# Antibody Fv edits at the surface of eukaryotic translation initiation factor 1

## The starting interface

The target is eukaryotic translation initiation factor 1, which helps the ribosome select start codons. All structures and binding effects here are computed, and none is measured.

Target sequence: MSAIQNLHSFDPFADASKGDDLLPAGTEDYIHIRIQQRNGRKTLTTVQGIADDYDKKKLVKAFKKKFACNGTVIEHPEYGEVIQLQGDQRKNICQFLVEIGLAKDDQLKVHGF

Starting Fv: VH: DVQLQESGPSLVKPSQTLSLTCSVTGDSSTFEAWSWIRKFPGNRLEYMGYVNYRGKTGYNPSLKSRISITRDTSKNQYYLDLNSVTTEDTATYYCANLSGEYWGQGTLVTVSA VL: DIVLTQSPATLSVTPGNSVSLSCRASQSVGDVLHWYQQKSHESPRLLIKYADMLQSGIPSRFSGSGSGTDFTLSINSVETEDFGMYFCQQDYGSVATFGGGTKLEIK

Computed backbone of the complex, before any changes:
Amino acid sequence: MSAIQNLHSFDPFADASKGDDLLPAGTEDYIHIRIQQRNGRKTLTTVQGIADDYDKKKLVKAFKKKFACNGTVIEHPEYGEVIQLQGDQRKNICQFLVEIGLAKDDQLKVHGF
Amino acid sequence: DVQLQESGPSLVKPSQTLSLTCSVTGDSSTFEAWSWIRKFPGNRLEYMGYVNYRGKTGYNPSLKSRISITRDTSKNQYYLDLNSVTTEDTATYYCANLSGEYWGQGTLVTVSA
Amino acid sequence: DIVLTQSPATLSVTPGNSVSLSCRASQSVGDVLHWYQQKSHESPRLLIKYADMLQSGIPSRFSGSGSGTDFTLSINSVETEDFGMYFCQQDYGSVATFGGGTKLEIK
């Protein structure tokens, strides 16, 4: 997988868009946390839906330091800026976002459990 | 090693605004969110609200029309304003980080004519 | 608002014995339930986050359990320094709320 493929053919979103939009009105404001796991490959965690007035590059730096993982911000054609982290960081991300007051637990939708 | 100290008046008259300052010293994360909690006579705790590192706030709906939490990040100070107080606002007021790891020592505010 | 009901209101115990404190939520809070200790004239002290995550610096005689609506704080072999108030807090909903507390006192 090249970096270009990750920006334009980002597979972690394919299944999430099919069924996760059945939530009540106002649920477009959810922050979506997804995992992709492939045999013999590193697990990736993505974070979608953090409001645009947050600096996602600074958030990734904080995630990388606190979770001791690699990470980056990617551009998705439909979802805009998406945070991508190495490993299964779903629980770590949820706890961090709540602890810094960016989100409440009921605003987080965790996929892939 | 983070220290929090509440300061402000210990006596406020009904209908006035209660204004408190939380001064934070030590090596705290720049992503911290800071909150105000109060303890009424009779040991009842009430969460009042918070301000996060981007200046966004979350308030207890029971206080929504009367509360304001603001900050001066250059001084590392966080402010509580509670308008139109009554004797029912008599409590010990604490500041804390949102995750609950660091608390000030608390300041008793009495609302009395 | 999510109401947290703590029981018993007062628990008398002889040092060395073990105790369990109950916190019940009026609706599910998942595991987003935290425990605090507050001694006389002190600030609250965070003991447990997310039902069972013991915080740094807290003695291992403290433990937490539960999920959904029914939560327990356990203290194995109570020491004299453990007497005081214990509060549970939920932070699942849009408004964080606290339980009414349990006073742990010497028997």

Residues are numbered sequentially along each chain, and binder residues are labelled heavy or light.

Heavy F31 rests against target K58, L59, A62 and I100, with heavy A33 also on I100 and heavy S99 on E99. CDR-H2 covers two target loops: heavy Y50, N52, Y53, R54 and K56 together engage target D53, Y54, I100 and G101. Light Y50 lies on target Q95, light V32 on D105, and light Y92 on D105 and D106, while light D91 forms a salt bridge with target K104.

Each mutant is built on and compared with the incumbent, the best design so far.

## The light chain around target D105

Carrying light V32S, the binder is predicted to bind about as well as the incumbent. In CDR-L1, the valine's packing on target D105 becomes a serine hydrogen bond, and light Y50 gains another to target E99. However, light D91 loses its salt bridge with target K104 and sits near the like-charged D105. These changes may cancel, and the edit is not kept.

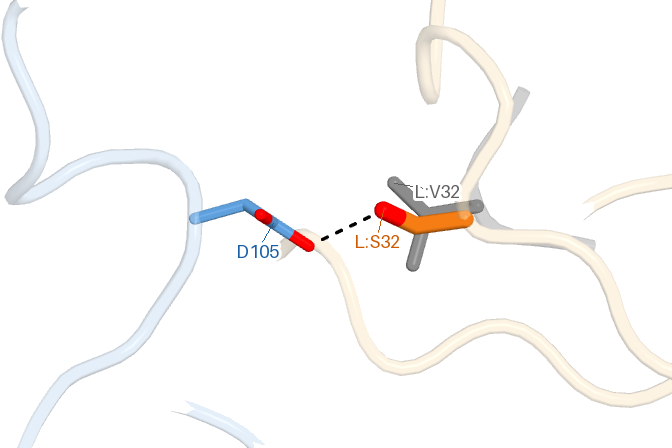
Light V32S beside target D105, with the old side chain in gray, the new one in orange and target residues in blue. Here and below, any dashes link polar atoms that lie close in one sampled model; the discussion ignores those that don't recur across predictions.

The next mutant combines light V32N and G93Y, and the predicted result is a large impairment. Light V32 packs on target D105, and light G93 in CDR-L3 grazes K104 and D106, but the mutant has no reliable pose. A tyrosine may be too bulky for the glycine's place, although the two edits cannot be separated.

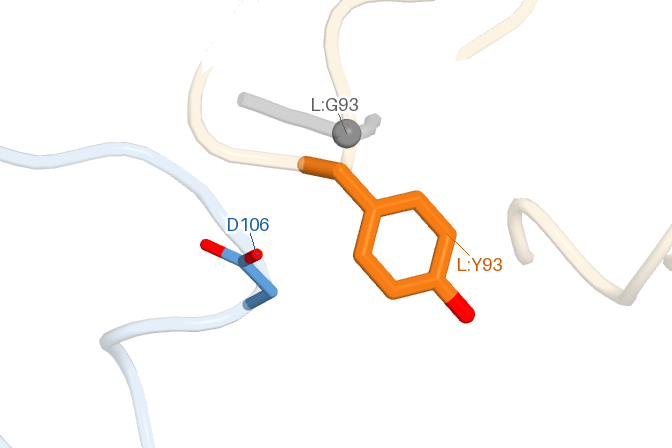
Light G93Y with target D106.

## CDR-H2 at target Y54 and G101

The heavy N52G mutant looks like a large step backward in predicted binding. The asparagine hydrogen bonds to target Y54 and to the backbone of G101, against which it also packs. Glycine has no side chain to bridge these two loops, which plausibly explains why no dependable pose emerges.

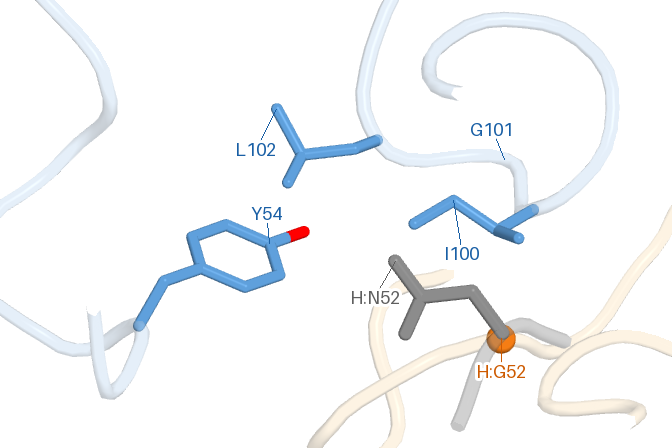
Heavy N52G, laid onto the incumbent's pose, with target Y54, I100, G101 and L102.

When heavy Y53G is applied, binding is expected to weaken sharply. The tyrosine lies against target Y54 and I100, and without it the complex cannot be placed with confidence. Removing the ring probably uncovers nonpolar surface, and glycine may also loosen the loop.

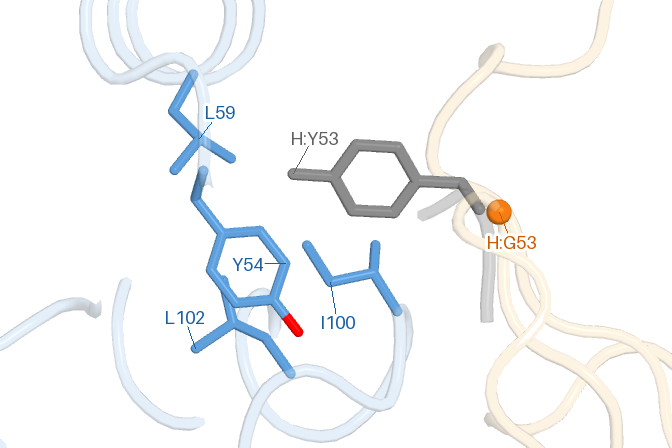
Heavy Y53G with target Y54, L59, I100 and L102.

Heavy N52D is likely a major setback for predicted affinity, and its pose is uncertain. Aspartate is close to asparagine in shape, but it is charged and its side chain cannot donate a hydrogen bond. The contacts with target Y54 and G101 therefore seem to need the neutral amide. The starting design remains the incumbent.

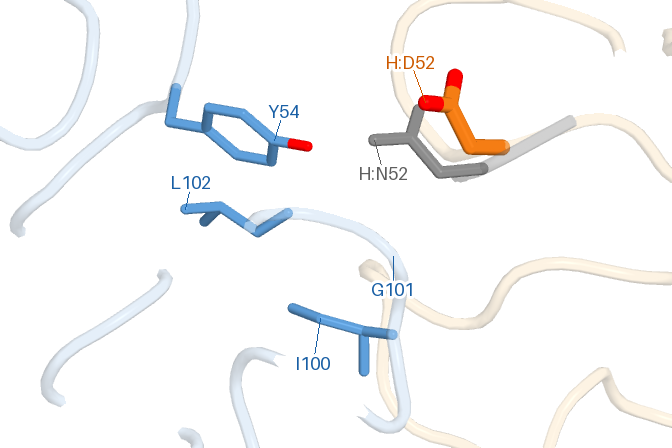
Heavy N52D with target Y54, I100, G101 and L102.

## CDR-L3 beside target K104 to D106

With light G93S, the binder is predicted to bind more strongly than the incumbent. Like the glycine, the serine only brushes target K104 and D106, but neighbouring light Y92 gains a backbone-to-backbone hydrogen bond with target D105. Serine is less flexible than glycine and may hold the loop in a shape suited to that pairing. This mutant becomes the incumbent.

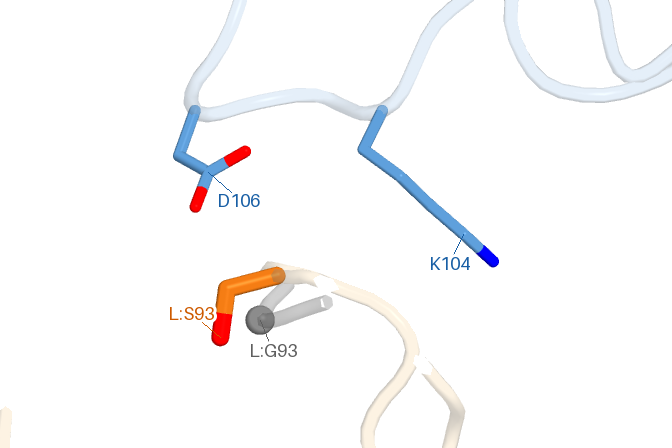
Light G93S with target K104 and D106.

The edit light A96T follows, and its computed effect is to impair binding. The alanine has no persistent target contact, whereas the threonine just reaches target K104, and the backbone bond from light Y92 to target D105 disappears. The larger, branched side chain may displace the loop, so the edit is dropped.

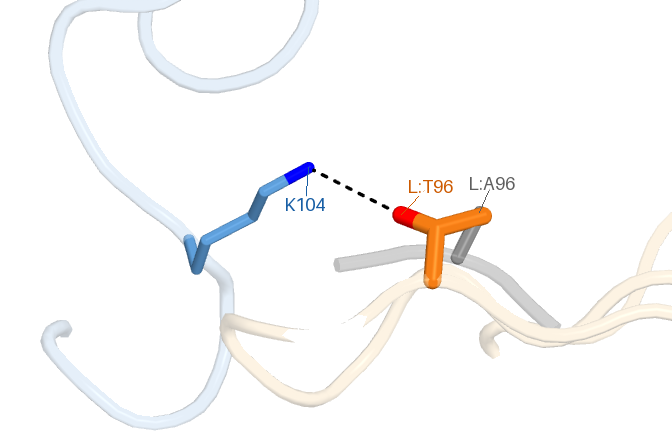
Light A96T with target K104.

In the model, the light D91T mutant looks much weaker than the incumbent. The aspartate now makes only glancing contact with target V98, K104 and D105, and threonine retains only that with D105. The backbone bond between light Y92 and target D105 is lost again. Branching close to the backbone may distort CDR-L3, though the contacts do not fully explain so large a loss.

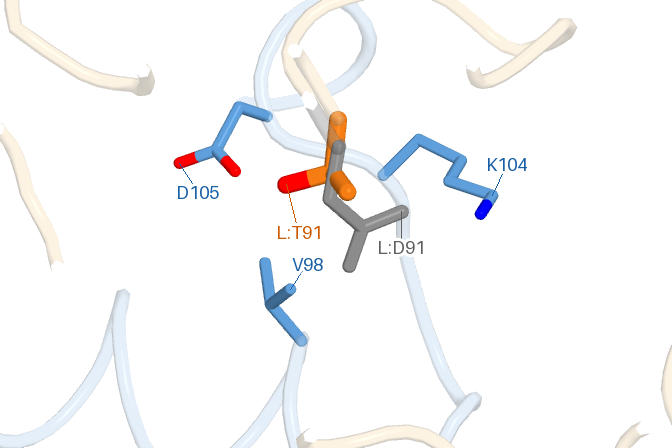
Light D91T with target V98, K104 and D105.

## The heavy-chain centre and light-chain flank

When heavy K56N and L98D are applied together, predicted binding falls steeply and no credible pose remains. Heavy K56 forms a salt bridge with target D53 and packs on Y54, while heavy L98 in CDR-H3 lightly contacts target V98 through G101. The pair removes a favourable charge and puts an acid near target E99, and either could be responsible.

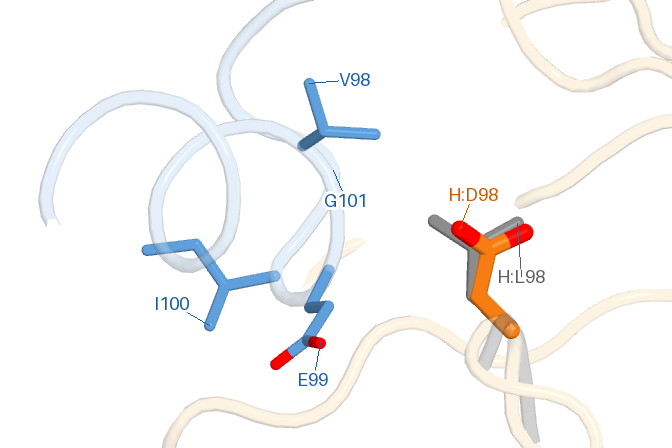
Heavy L98D, laid onto the incumbent's pose, with target V98, E99, I100 and G101.

Light D31E is likely a wash for computed affinity. Neither acid holds a steady contact with the target from this CDR-L1 position, so the extra methylene apparently has little to act on. The incumbent stands.

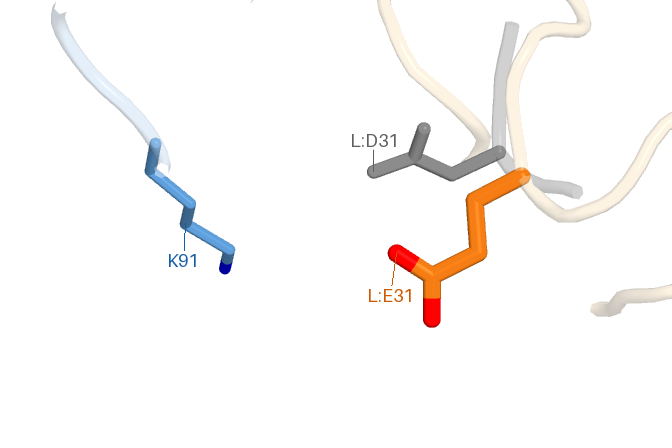
Light D31E with target K91.

Carrying heavy N52Q and light Y92E, the binder is predicted to be far weaker, and its placement is unresolved. Glutamine lengthens the amide that links target Y54 and G101. Glutamate replaces a tyrosine that packs on target D105 and D106 and pairs with both through its backbone, bringing negative charge to an acidic patch. Both are plausible liabilities, and their shares are unknown.

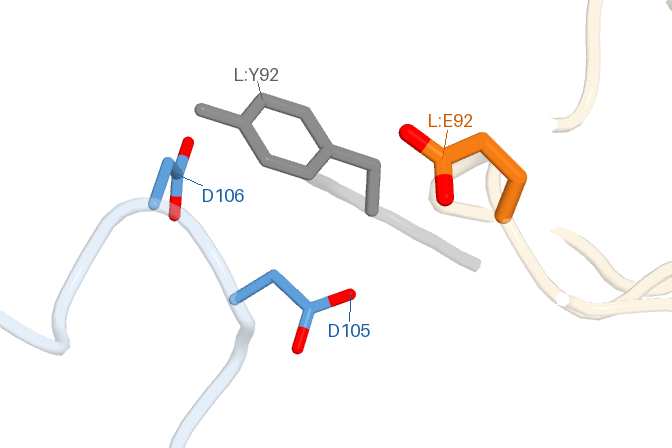
Light Y92E with target D105 and D106.

The binder is next changed by heavy L98K, which is predicted to impair binding. In place of the leucine's light contacts, lysine hydrogen bonds to the backbone of target V98 and packs on G101, and light Y50 gains a bond to target E99. The added contacts do not explain the decline. One possible cost is shielding a charge from water, which would also fit the earlier mutant containing heavy L98D.

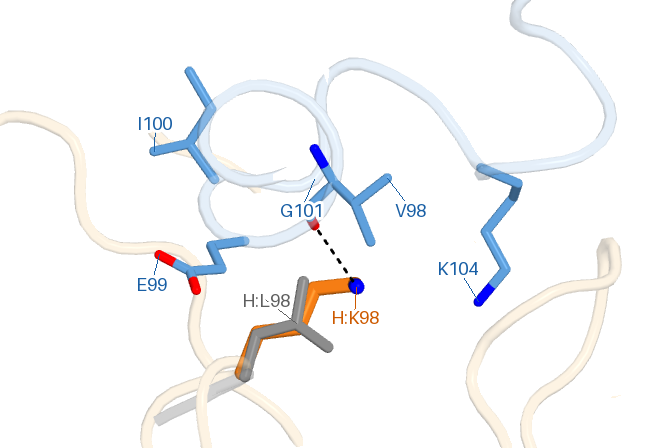
Heavy L98K with target V98, E99, I100, G101 and K104.

The mutant with heavy Y53L and light S94D looks like a severe step backward in the predictions, with no trustworthy pose. Leucine keeps nonpolar character but loses the flat ring against target Y54 and I100. Aspartate replaces a serine that skims target K104 and D106, and might be repelled by D106. Neither edit is isolated, and both are discarded.

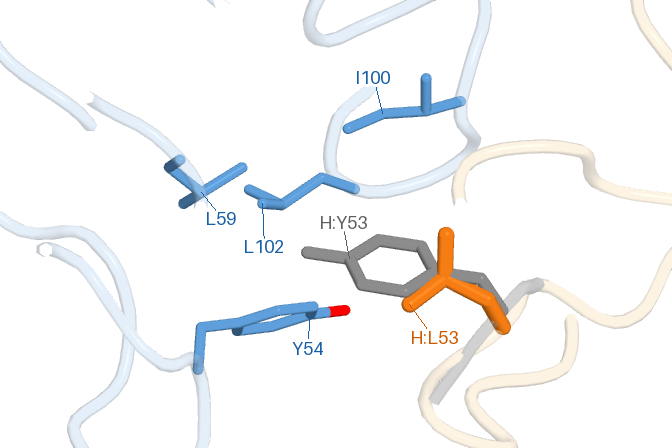
Heavy Y53L, laid onto the incumbent's pose, with target Y54, L59, I100 and L102.

## The interface rim and CDR-H2

When heavy T30E and light V32S are applied, binding is predicted to strengthen. In CDR-H1, a threonine with no lasting contact gives way to a glutamate that forms a salt bridge with target K58. The serine again replaces packing with a hydrogen bond to target D105, and light Y50 bonds to target E99. The earlier neutral result for light V32S points toward the salt bridge, but that mutant lacked light G93S, so the gain belongs to the pair. Both edits are carried forward.

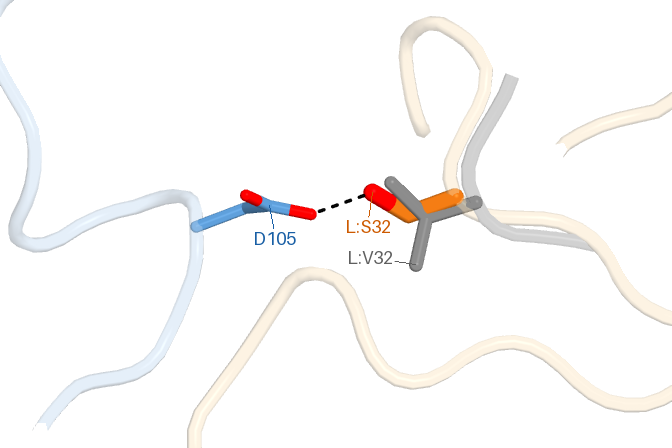
Light V32S with target D105.

Heavy R54I is likely an improvement in modelled affinity. Arginine hydrogen bonds to the backbone of target D53 and packs on Y54, whereas isoleucine gives up the bond and packs on both. A compact nonpolar group may cover this surface at less cost than a long, flexible, charged one. The edit joins the incumbent.

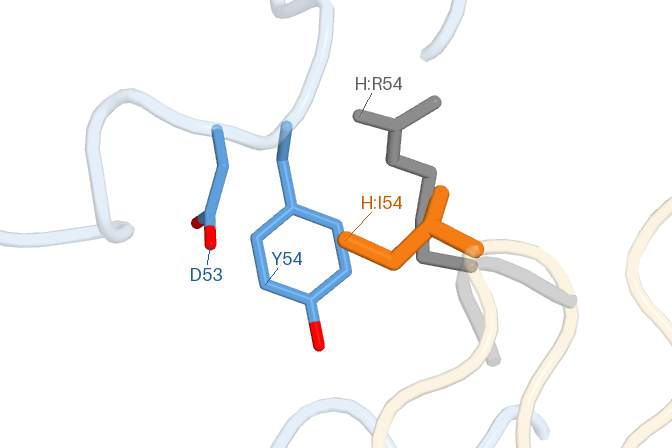
Heavy R54I with target D53 and Y54.

With light D91S, the binder is expected to be no different in strength from the incumbent, and the edit is not kept. Serine preserves the faint contacts with target V98, K104 and D105, while light K49 gains a salt bridge to target E99. The acid thus appears dispensable here. The contrast with threonine suggests that shape matters more than charge, although the two backgrounds differ.

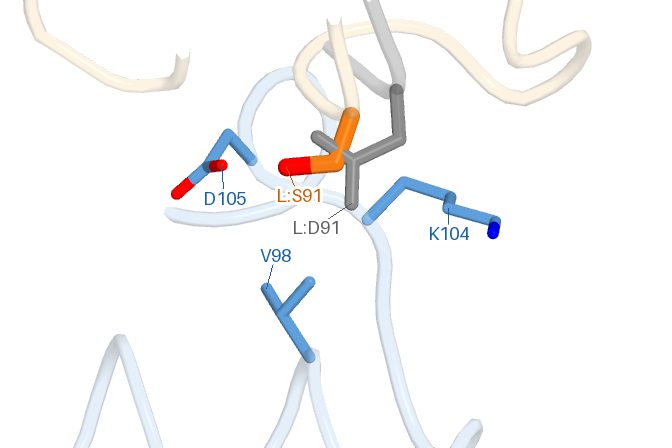
Light D91S with target V98, K104 and D105.

The edit light Y50S has no net predicted effect. In CDR-L2, the tyrosine packs on target Q95 and hydrogen bonds to E99, and serine keeps neither contact. Heavy F31 gains packing on target F96, which may compensate, or the tyrosine may simply contribute little. The incumbent is unchanged.

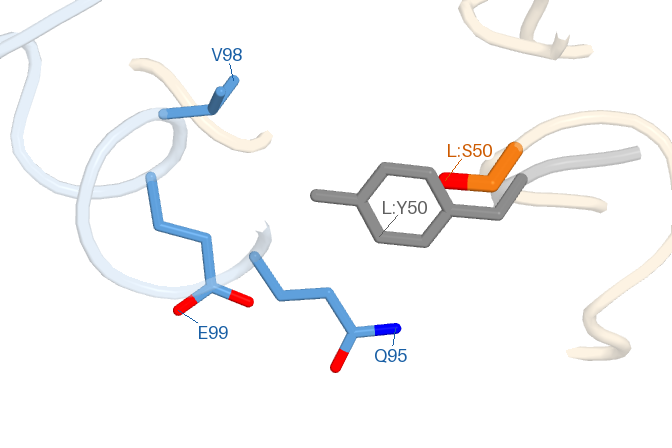
Light Y50S with target Q95, V98 and E99.

The mutant with heavy N52R and light D31E looks far weaker by prediction. Arginine still packs on target G101 but loses both of the asparagine's hydrogen bonds. Heavy Y50 loses its packing on target G101, heavy K56 its packing on Y54, and light Y50 its bond to E99. Light E31 avoids the aspartate's like-charge approach to target D105, and light M53 gains contact with Q95. Since light D31E was neutral on an earlier incumbent, the arginine is the likelier cause.

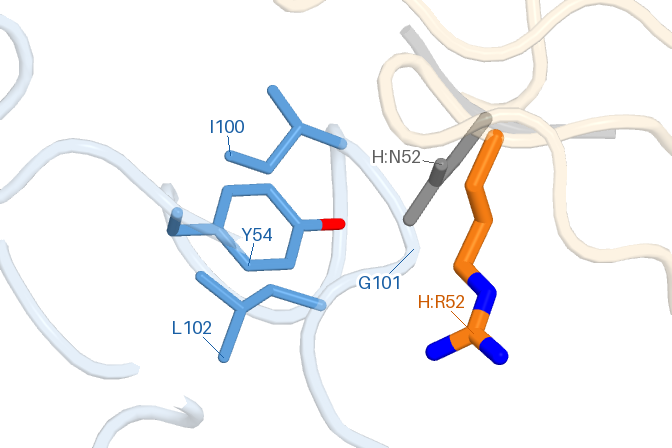
Heavy N52R with target Y54, I100, G101 and L102.

## The assembled interface

The best design carries heavy T30E and R54I with light V32S and G93S. It is predicted to bind far better than the start, with a confidently modelled interface.

Final Fv: VH: DVQLQESGPSLVKPSQTLSLTCSVTGDSSEFEAWSWIRKFPGNRLEYMGYVNYIGKTGYNPSLKSRISITRDTSKNQYYLDLNSVTTEDTATYYCANLSGEYWGQGTLVTVSA VL: DIVLTQSPATLSVTPGNSVSLSCRASQSVGDSLHWYQQKSHESPRLLIKYADMLQSGIPSRFSGSGSGTDFTLSINSVETEDFGMYFCQQDYSSVATFGGGTKLEIK

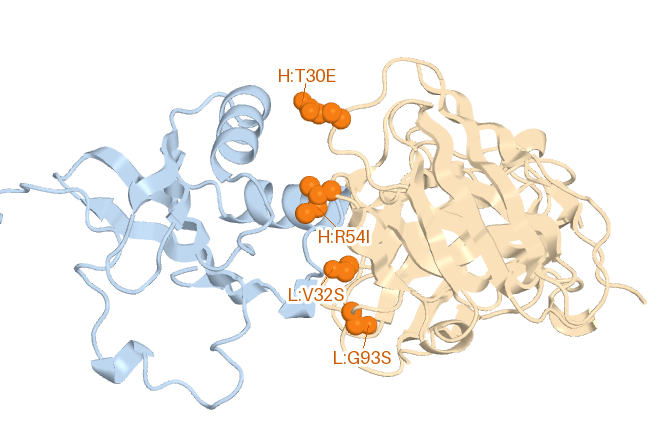
The final complex, with the target in pale blue, the binder in pale orange and side chains that differ from the start as orange spheres.

At target Y54, I100 and G101, the predictions favor asparagine at heavy 52, tyrosine at heavy 53 and nonpolar packing from isoleucine at heavy 54. Heavy F31 covers the helical patch around target L59 and I100, though it is never varied. Complementary charges flank this centre, with heavy E30 facing target K58 and heavy K56 facing D53.

At target D105 and D106, the predictions favor backbone pairing through light Y92, supported by serine at light 93, and they accommodate a serine hydrogen bond from light 32. Light 31, 50 and 91 each tolerate some change. They disfavor replacing heavy N52 or Y53, placing a charge at heavy 98, and introducing threonine at light 91 or 96, where it accompanies loss of the backbone bond to target D105.